Fitting a small helical binder to an SseB-like protein

The site on this target poses a problem of mixed chemistry. Leucines, a tyrosine and small alanines and glycines form a largely nonpolar, helical surface, with acidic and basic side chains close by. A binder has to cover the greasy parts while finding acceptable neighbours for the charges.

The target is a type III secretion system SseB-like protein from Micromonosporaceae: MTDESGATPEIRAILDRSALQSYARGHVHVGEVLGEVTAERDTVIGIPAAALSAAHAAHLDDKDARALLRLVASLPSTTVLDLDRQAAEDMAGALVVTDGDLSLAHGVWAANDLGVLYLTADPGAVSALVPADNILTIPRDDA

The starting design is a 65-residue minibinder: MSEEQRKKLLKKAKEMVEKLIRERGITDEKEKERLRRRLYAAFQVGYINGFTLEEFEKALKLFEE

The two are predicted to dock like this:
Amino acid sequence: MTDESGATPEIRAILDRSALQSYARGHVHVGEVLGEVTAERDTVIGIPAAALSAAHAAHLDDKDARALLRLVASLPSTTVLDLDRQAAEDMAGALVVTDGDLSLAHGVWAANDLGVLYLTADPGAVSALVPADNILTIPRDDA
Amino acid sequence: MSEEQRKKLLKKAKEMVEKLIRERGITDEKEKERLRRRLYAAFQVGYINGFTLEEFEKALKLFEE
């Protein structure tokens, strides 16, 4: 009899597209936050699949940026949040309030549904969409 | 991980980074520094996740395609 390991990691924060792109440019602040947020056992940062796709699309001809995106999505301390049927149905309200921005809507919905930190390099884009106390700003490479 | 092990791993990571820069034949200093920063960003998250030297080498292969 094989015991199913019940280690469903606890998601402590959501990493949005702008933070992913900051990391893809070589900025280390995402790694610093990752270390702090996932210091406890069985905790991870969630990466919305729609945000990961949008970040890859923004760097489609930048192979080094895409290598970083592949790495951060594969870490034991991160998990990619699928845009499955339930998520797709449940995030519809977020899709309306983000004017059809799927990558932003997926992250905003996920963070609000889970009640966790929202890690972003563009806090102005989400200031009306997630609680201010949950926004953690990642410095931008070109700021 | 001990401080001594950490220093050895960081030295090895720097050697791997400079080797890749040389292999790509990059001559522009601004582009070398851009790649260097990205490779160090890769090693930082690996270090945080307790990567072995083999796992760092595998991560570097993502940059070689």

The binder lays its second helix across the site, with further contacts from its first and third. Each round makes replacements in the working design, the best so far, and is judged against it. Every structure and outcome here is a computed prediction, and none has been checked in the lab.

Problem: Binder I48, in the second helix, rests against target G31 and G35. After I48V, how well is the binder predicted to bind?

Solution: Probably about as well as before. Valine trades target G31 for L34 and keeps G35, while binder V45 also reaches that leucine. The exchange seems even, and I48 stays.

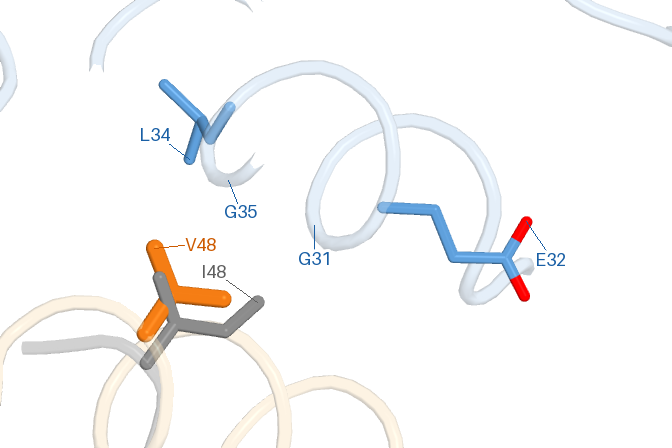
I48V beside target G31, E32, L34 and G35, with the old side chain gray, the new one orange and target residues blue. Each close-up shows one of several predicted models, with close polar atoms joined by dashes; the discussion ignores those that don't recur across predictions.

Problem: Binder F63, in the third helix, lies against target D64, A67 and L68. Should we expect F63I to boost binding?

Solution: No, expect a steep decline. The variant has no reliable bound arrangement. A shorter, branched side chain probably cannot cover this patch as the broad ring does, so F63 remains.

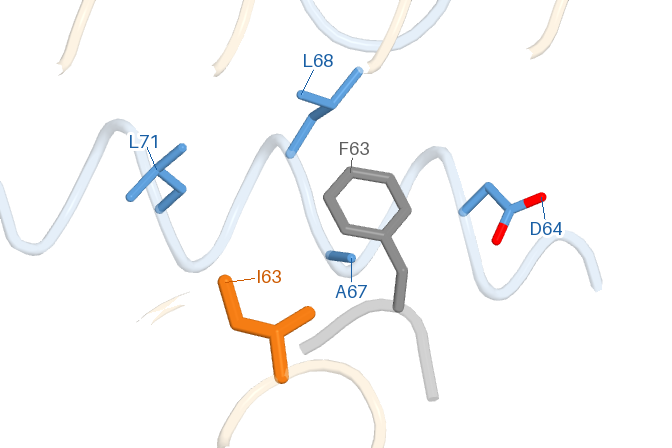
F63I laid onto the earlier design's pose, near target D64, A67, L68 and L71.

Problem: Binder N49, ending the second helix, touches target L75 and P76 and hydrogen-bonds to S77, including its backbone. Is N49R likely to strengthen binding?

Solution: No, it is predicted to weaken it greatly, and the binder's placement becomes uncertain. Arginine may be too long or too charged for a spot that accommodates a neutral amide. We keep N49.

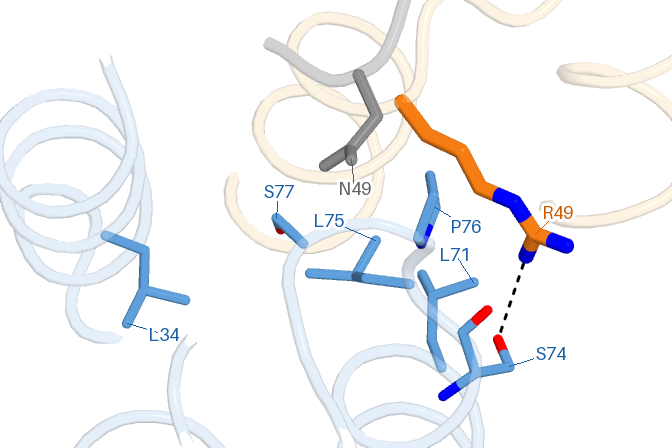
N49R near target L75, P76 and S77.

Problem: Binder R37, in the second helix, grazes target G26, while binder F63 covers target D64, A67 and L68. What is the predicted verdict on R37E/F63M?

Solution: Strongly unfavourable, with no convincing complex. Losing the ring would fit the F63I result, but the charge reversal could also be responsible. Neither replacement is kept.

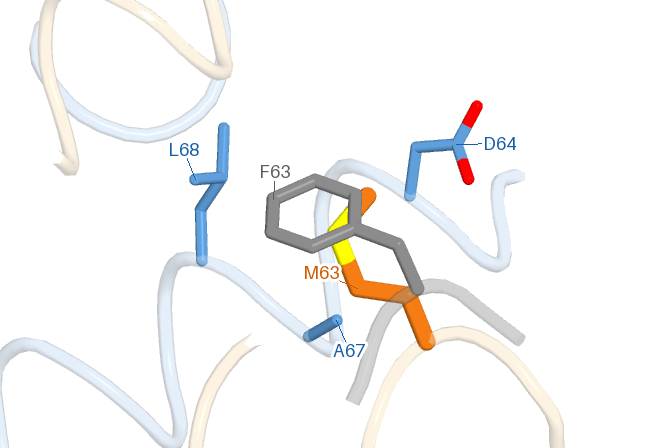
F63M near target D64, A67 and L68.

Problem: Binder R24, in the first helix, forms a salt bridge with target D64 but also sits near the positive target K63. How does the modelled binding fare after R24N?

Solution: Far worse, with no dependable docking. Asparagine is short and neutral, and the salt bridge presumably matters more than any relief from repulsion. R24 stays.

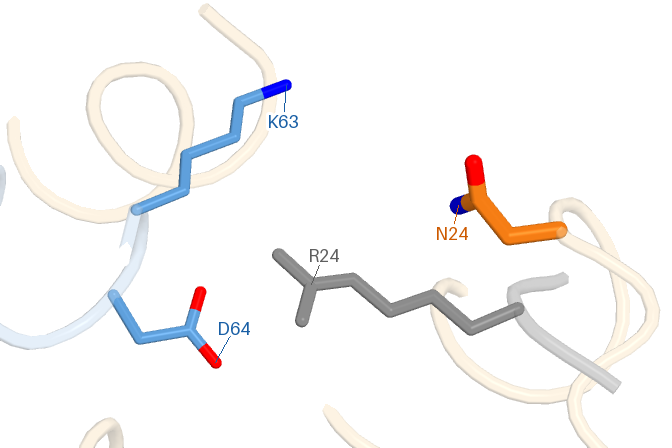
R24N beside target K63 and D64.

Problem: Binder R38, in the second helix, touches target R25, A65 and L68, hydrogen-bonds to the A24 backbone and pairs with D62. Binder E65, at the chain's end, just brushes target K63. Should we expect a boost from R38F/E65Q?

Solution: Yes, a boost is likely, and both enter the working design. F38 gives up the polar bonds but contacts target R25, G26, D64, A65 and L68, and binder R37 gains a hydrogen bond to the target R25 backbone. Q65 remains peripheral. Broader packing is a plausible cause, though this pair cannot separate the two contributions.

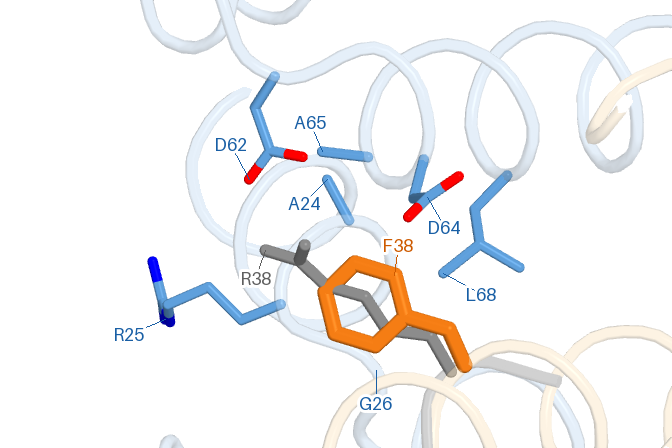
R38F among target A24, R25, G26, D62, D64, A65 and L68.

Problem: Binder Q44, in the second helix, touches target V28 and G31 and hydrogen-bonds to the V28 backbone. Is Q44H likely to strengthen binding?

Solution: Yes, a gain is predicted, and H44 is carried forward. It loses the hydrogen bond but spans target V28, G31 and E32. Binder Y40 now meets target V28, while binder I48 leaves target G35. A flat, polar ring may suit this shallow surface beside an acid.

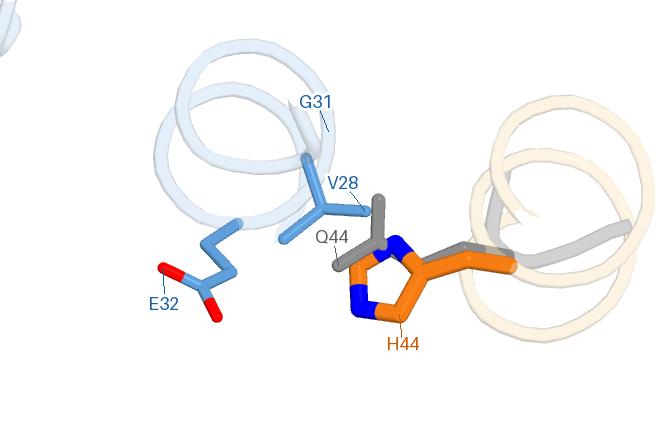
Q44H against target V28, G31 and E32.

Problem: Binder F38 sits among target R25, G26, D64, A65 and L68. What verdict does the prediction give F38K?

Solution: Unfavourable; modelled binding goes down, and F38 stays. Lysine makes a salt bridge with target D62, but binder R34 loses its own, and contact with target G26 disappears. The ion pair seems merely to change hands, at the cost of the ring's packing.

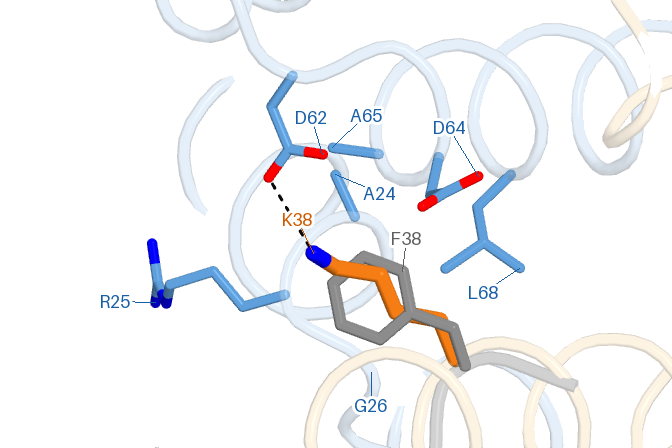
F38K among target R25, G26, D62, D64, A65 and L68.

Problem: Binder R24 pairs with target D64. Binder A41, in the second helix, nestles against target Y23 and G26, its backbone hydrogen-bonded to Y23. After R24Q/A41L, how well is the binder expected to bind?

Solution: Probably much less well, as no credible complex emerges. Glutamine cannot form the salt bridge, and leucine may crowd a close approach. Either could explain it, and both are dropped.

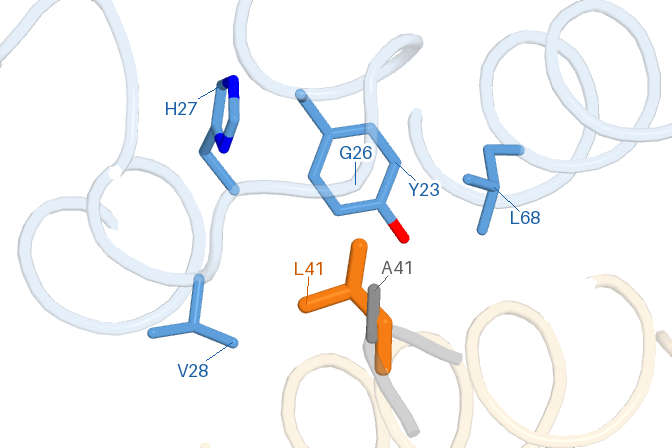
A41L near target Y23, G26, V28 and L68.

Problem: The ring of binder F38 reaches from target R25 and G26 to D64, A65 and L68. Should we expect F38D to boost binding?

Solution: No, expect a large decline. Aspartate rests only on target L68 and brings negative charge close to D64, while binder R37 loses its hydrogen bond. Lost packing and repulsion probably add up. F38 is retained.

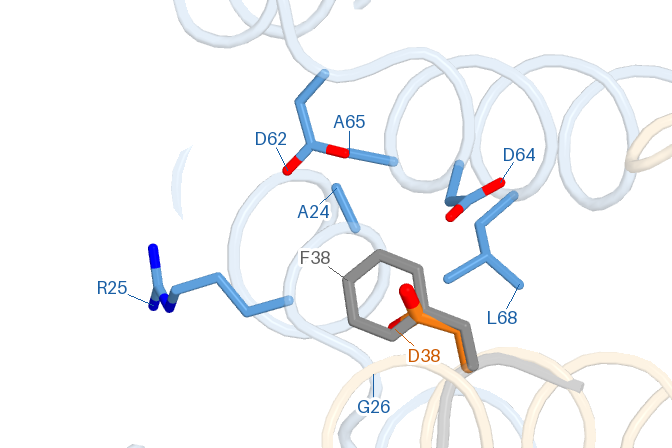
F38D near target D62, D64 and L68.

Problem: Binder V45, in the second helix, faces the hydrophobic cluster of target Y23, L71 and L75. Is V45M likely to strengthen binding?

Solution: Yes, the prediction improves, and M45 joins the working design. Methionine keeps all three partners and adds target G31. Its long, flexible chain probably fills the space better, even though binder A41 loses its packing with target Y23, and binder N49 and F51 leave target P76.

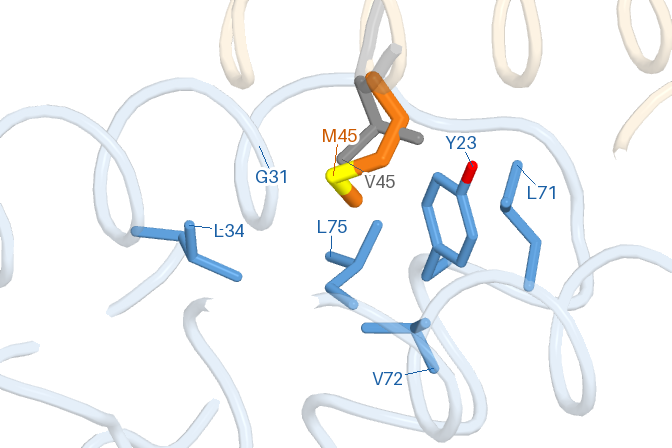
V45M among target Y23, G31, L71 and L75.

Problem: Binder F38 still covers target R25, G26, D64, A65 and L68. What is the predicted verdict on F38N?

Solution: Unfavourable; computed binding falls, so F38 stays. Asparagine touches only target L68. Since it carries no charge, the decline suggests that lost coverage is costly even without repulsion.

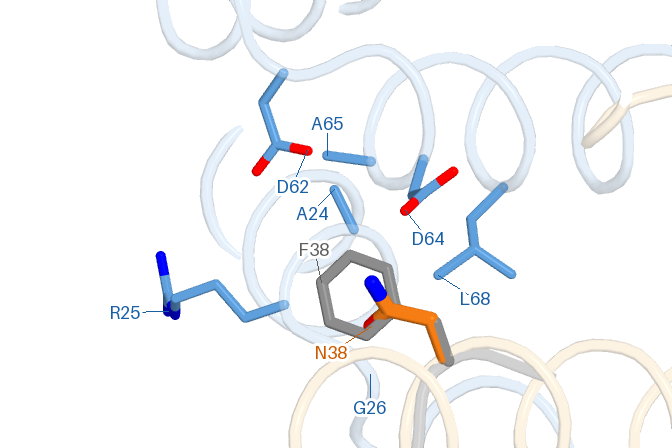
F38N near target R25, G26, D64, A65 and L68.

Problem: Binder H44 spans target V28, G31 and E32, now with M45 as its binder neighbour. How well is the design predicted to bind after H44Q?

Solution: Probably far less well. Glutamine recovers the hydrogen bond to the target V28 backbone but loses G31 and E32. As in the earlier swap, the ring's coverage seems worth more than that bond. We keep H44.

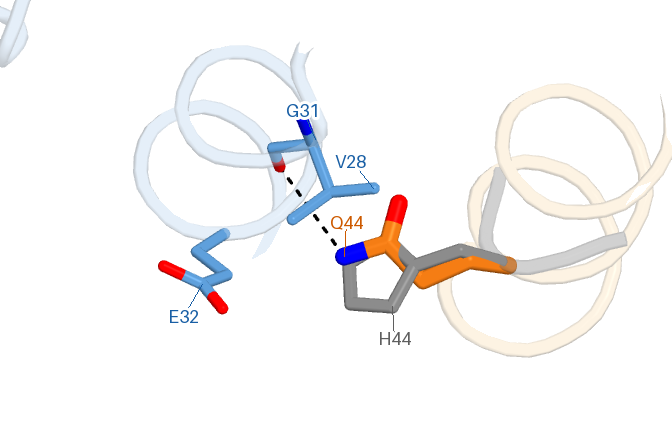
H44Q beside target V28, G31 and E32.

Problem: Binder F63 leans on target D64, A67 and L68. Should we expect a boost from F63H?

Solution: No, expect a sharp drop, with no trustworthy placement. Histidine is aromatic but smaller and more polar. Together with the isoleucine result, this suggests a need for both breadth and hydrophobicity. F63 remains.

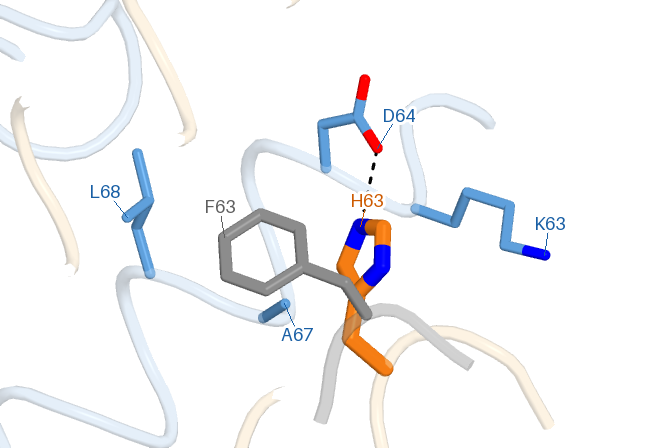
F63H near target K63, D64, A67 and L68.

Problem: Binder L35, in the second helix, makes only glancing contact with target D64. Is L35M likely to strengthen binding?

Solution: No, it is predicted to weaken it greatly, and L35 stays. Methionine settles against target D64, while binder H44 loses target E32. These small shifts do not explain so large a fall.

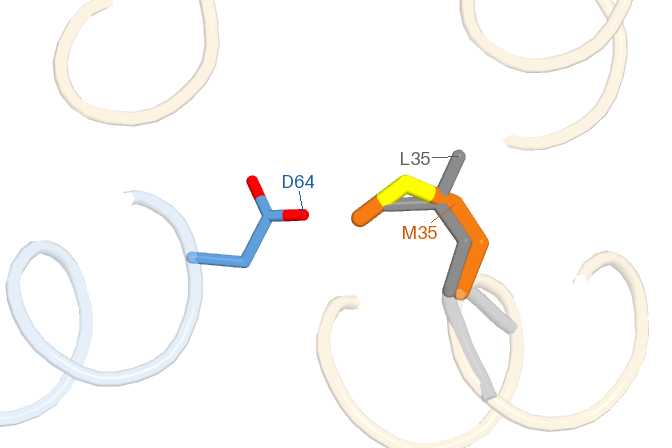
L35M beside target D64.

Problem: Binder R37 touches target G26 and hydrogen-bonds to the R25 backbone. Binder L62, in the third helix, meets target A67, R70 and L71. What verdict does the prediction give R37M/L62I?

Solution: Strongly unfavourable, so neither is kept. M37 retains target G26 without the hydrogen bond, and I62 loses target R70. Either loss may matter, and isoleucine's branching also suits a helix less well, but the effects cannot be separated.

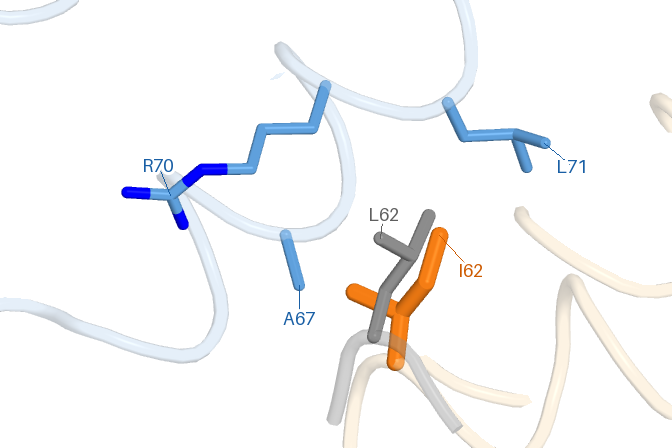
L62I against target A67, R70 and L71.

Problem: Binder N49 now touches target L75 and hydrogen-bonds to S77. After N49Q, how well is the binder expected to bind?

Solution: Probably about as well as before, so N49 stays. Glutamine preserves both interactions, and binder M45 adds target L34. A slightly longer neutral amide appears to fit where arginine does not.

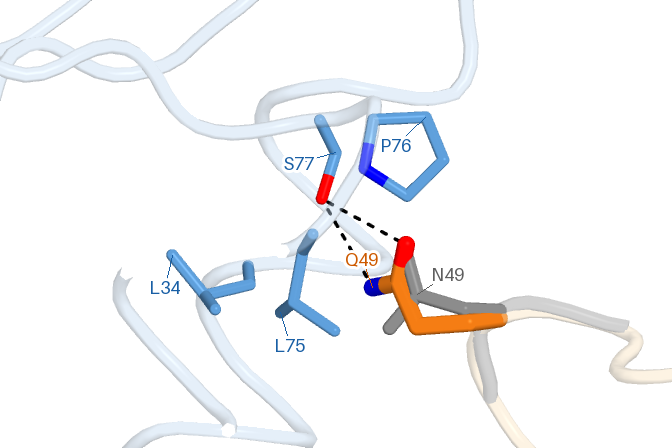
N49Q near target L34, L75, P76 and S77.

Problem: Binder F38 contacts target R25, G26, D64, A65 and L68. Should we expect F38E to boost binding?

Solution: No, expect a severe decline, with no well-defined complex. Like aspartate, glutamate probably sacrifices packing while bringing an acid toward target D62 and D64. F38 is retained.

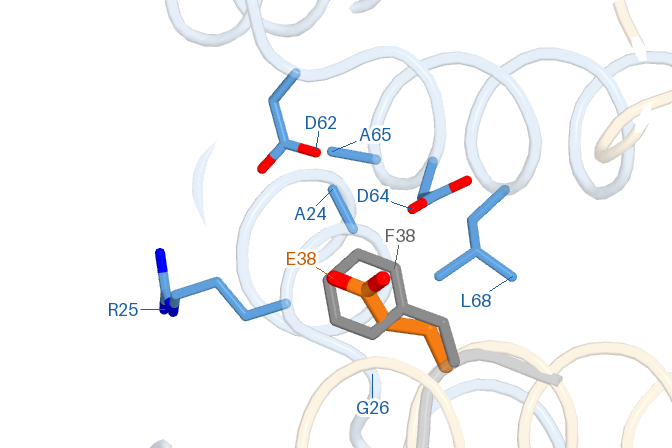
F38E near target R25, D62, D64 and L68.

The best design overall carries R38F/Q44H/V45M/E65Q. It is predicted to bind far better than the start, with a confidently modelled interface.

Its sequence is: MSEEQRKKLLKKAKEMVEKLIRERGITDEKEKERLRRFLYAAFHMGYINGFTLEEFEKALKLFEQ

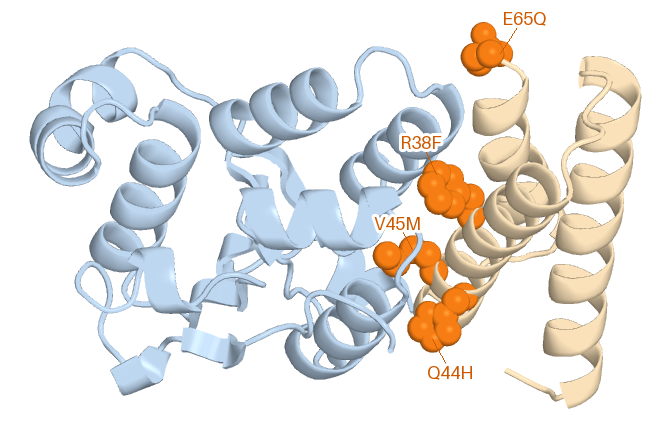
The final complex, with the target pale blue, the binder pale orange and side chains that differ from the start as orange spheres.

The predictions favor broad side chains over this target's nonpolar patches. Binder F38 and F63 both meet target L68, and phenylalanine does best among the residues tried at each. Position 45 favors methionine over valine against target Y23, L71 and L75, and position 44 favors histidine over glutamine across target V28, G31 and E32. Binder F51 and L62 add further cover over target L71.

Around that core, the models favor arginine at binder position 24 to pair with target D64, and a neutral amide at 49 for target S77. Binder R34 also pairs with target D62, though it is never varied. Position 48 accepts isoleucine or valine. Binder R37, A41 and L62 are sensible to keep, with the caveat that they change only in pairs of replacements.

On the binder, the predictions argue against acids or small polar residues at 38, arginine at 49, methionine at 35, and giving up R24 or F63. At positions 38 and 44, wider surface coverage appears to count for more than an individual salt bridge or hydrogen bond.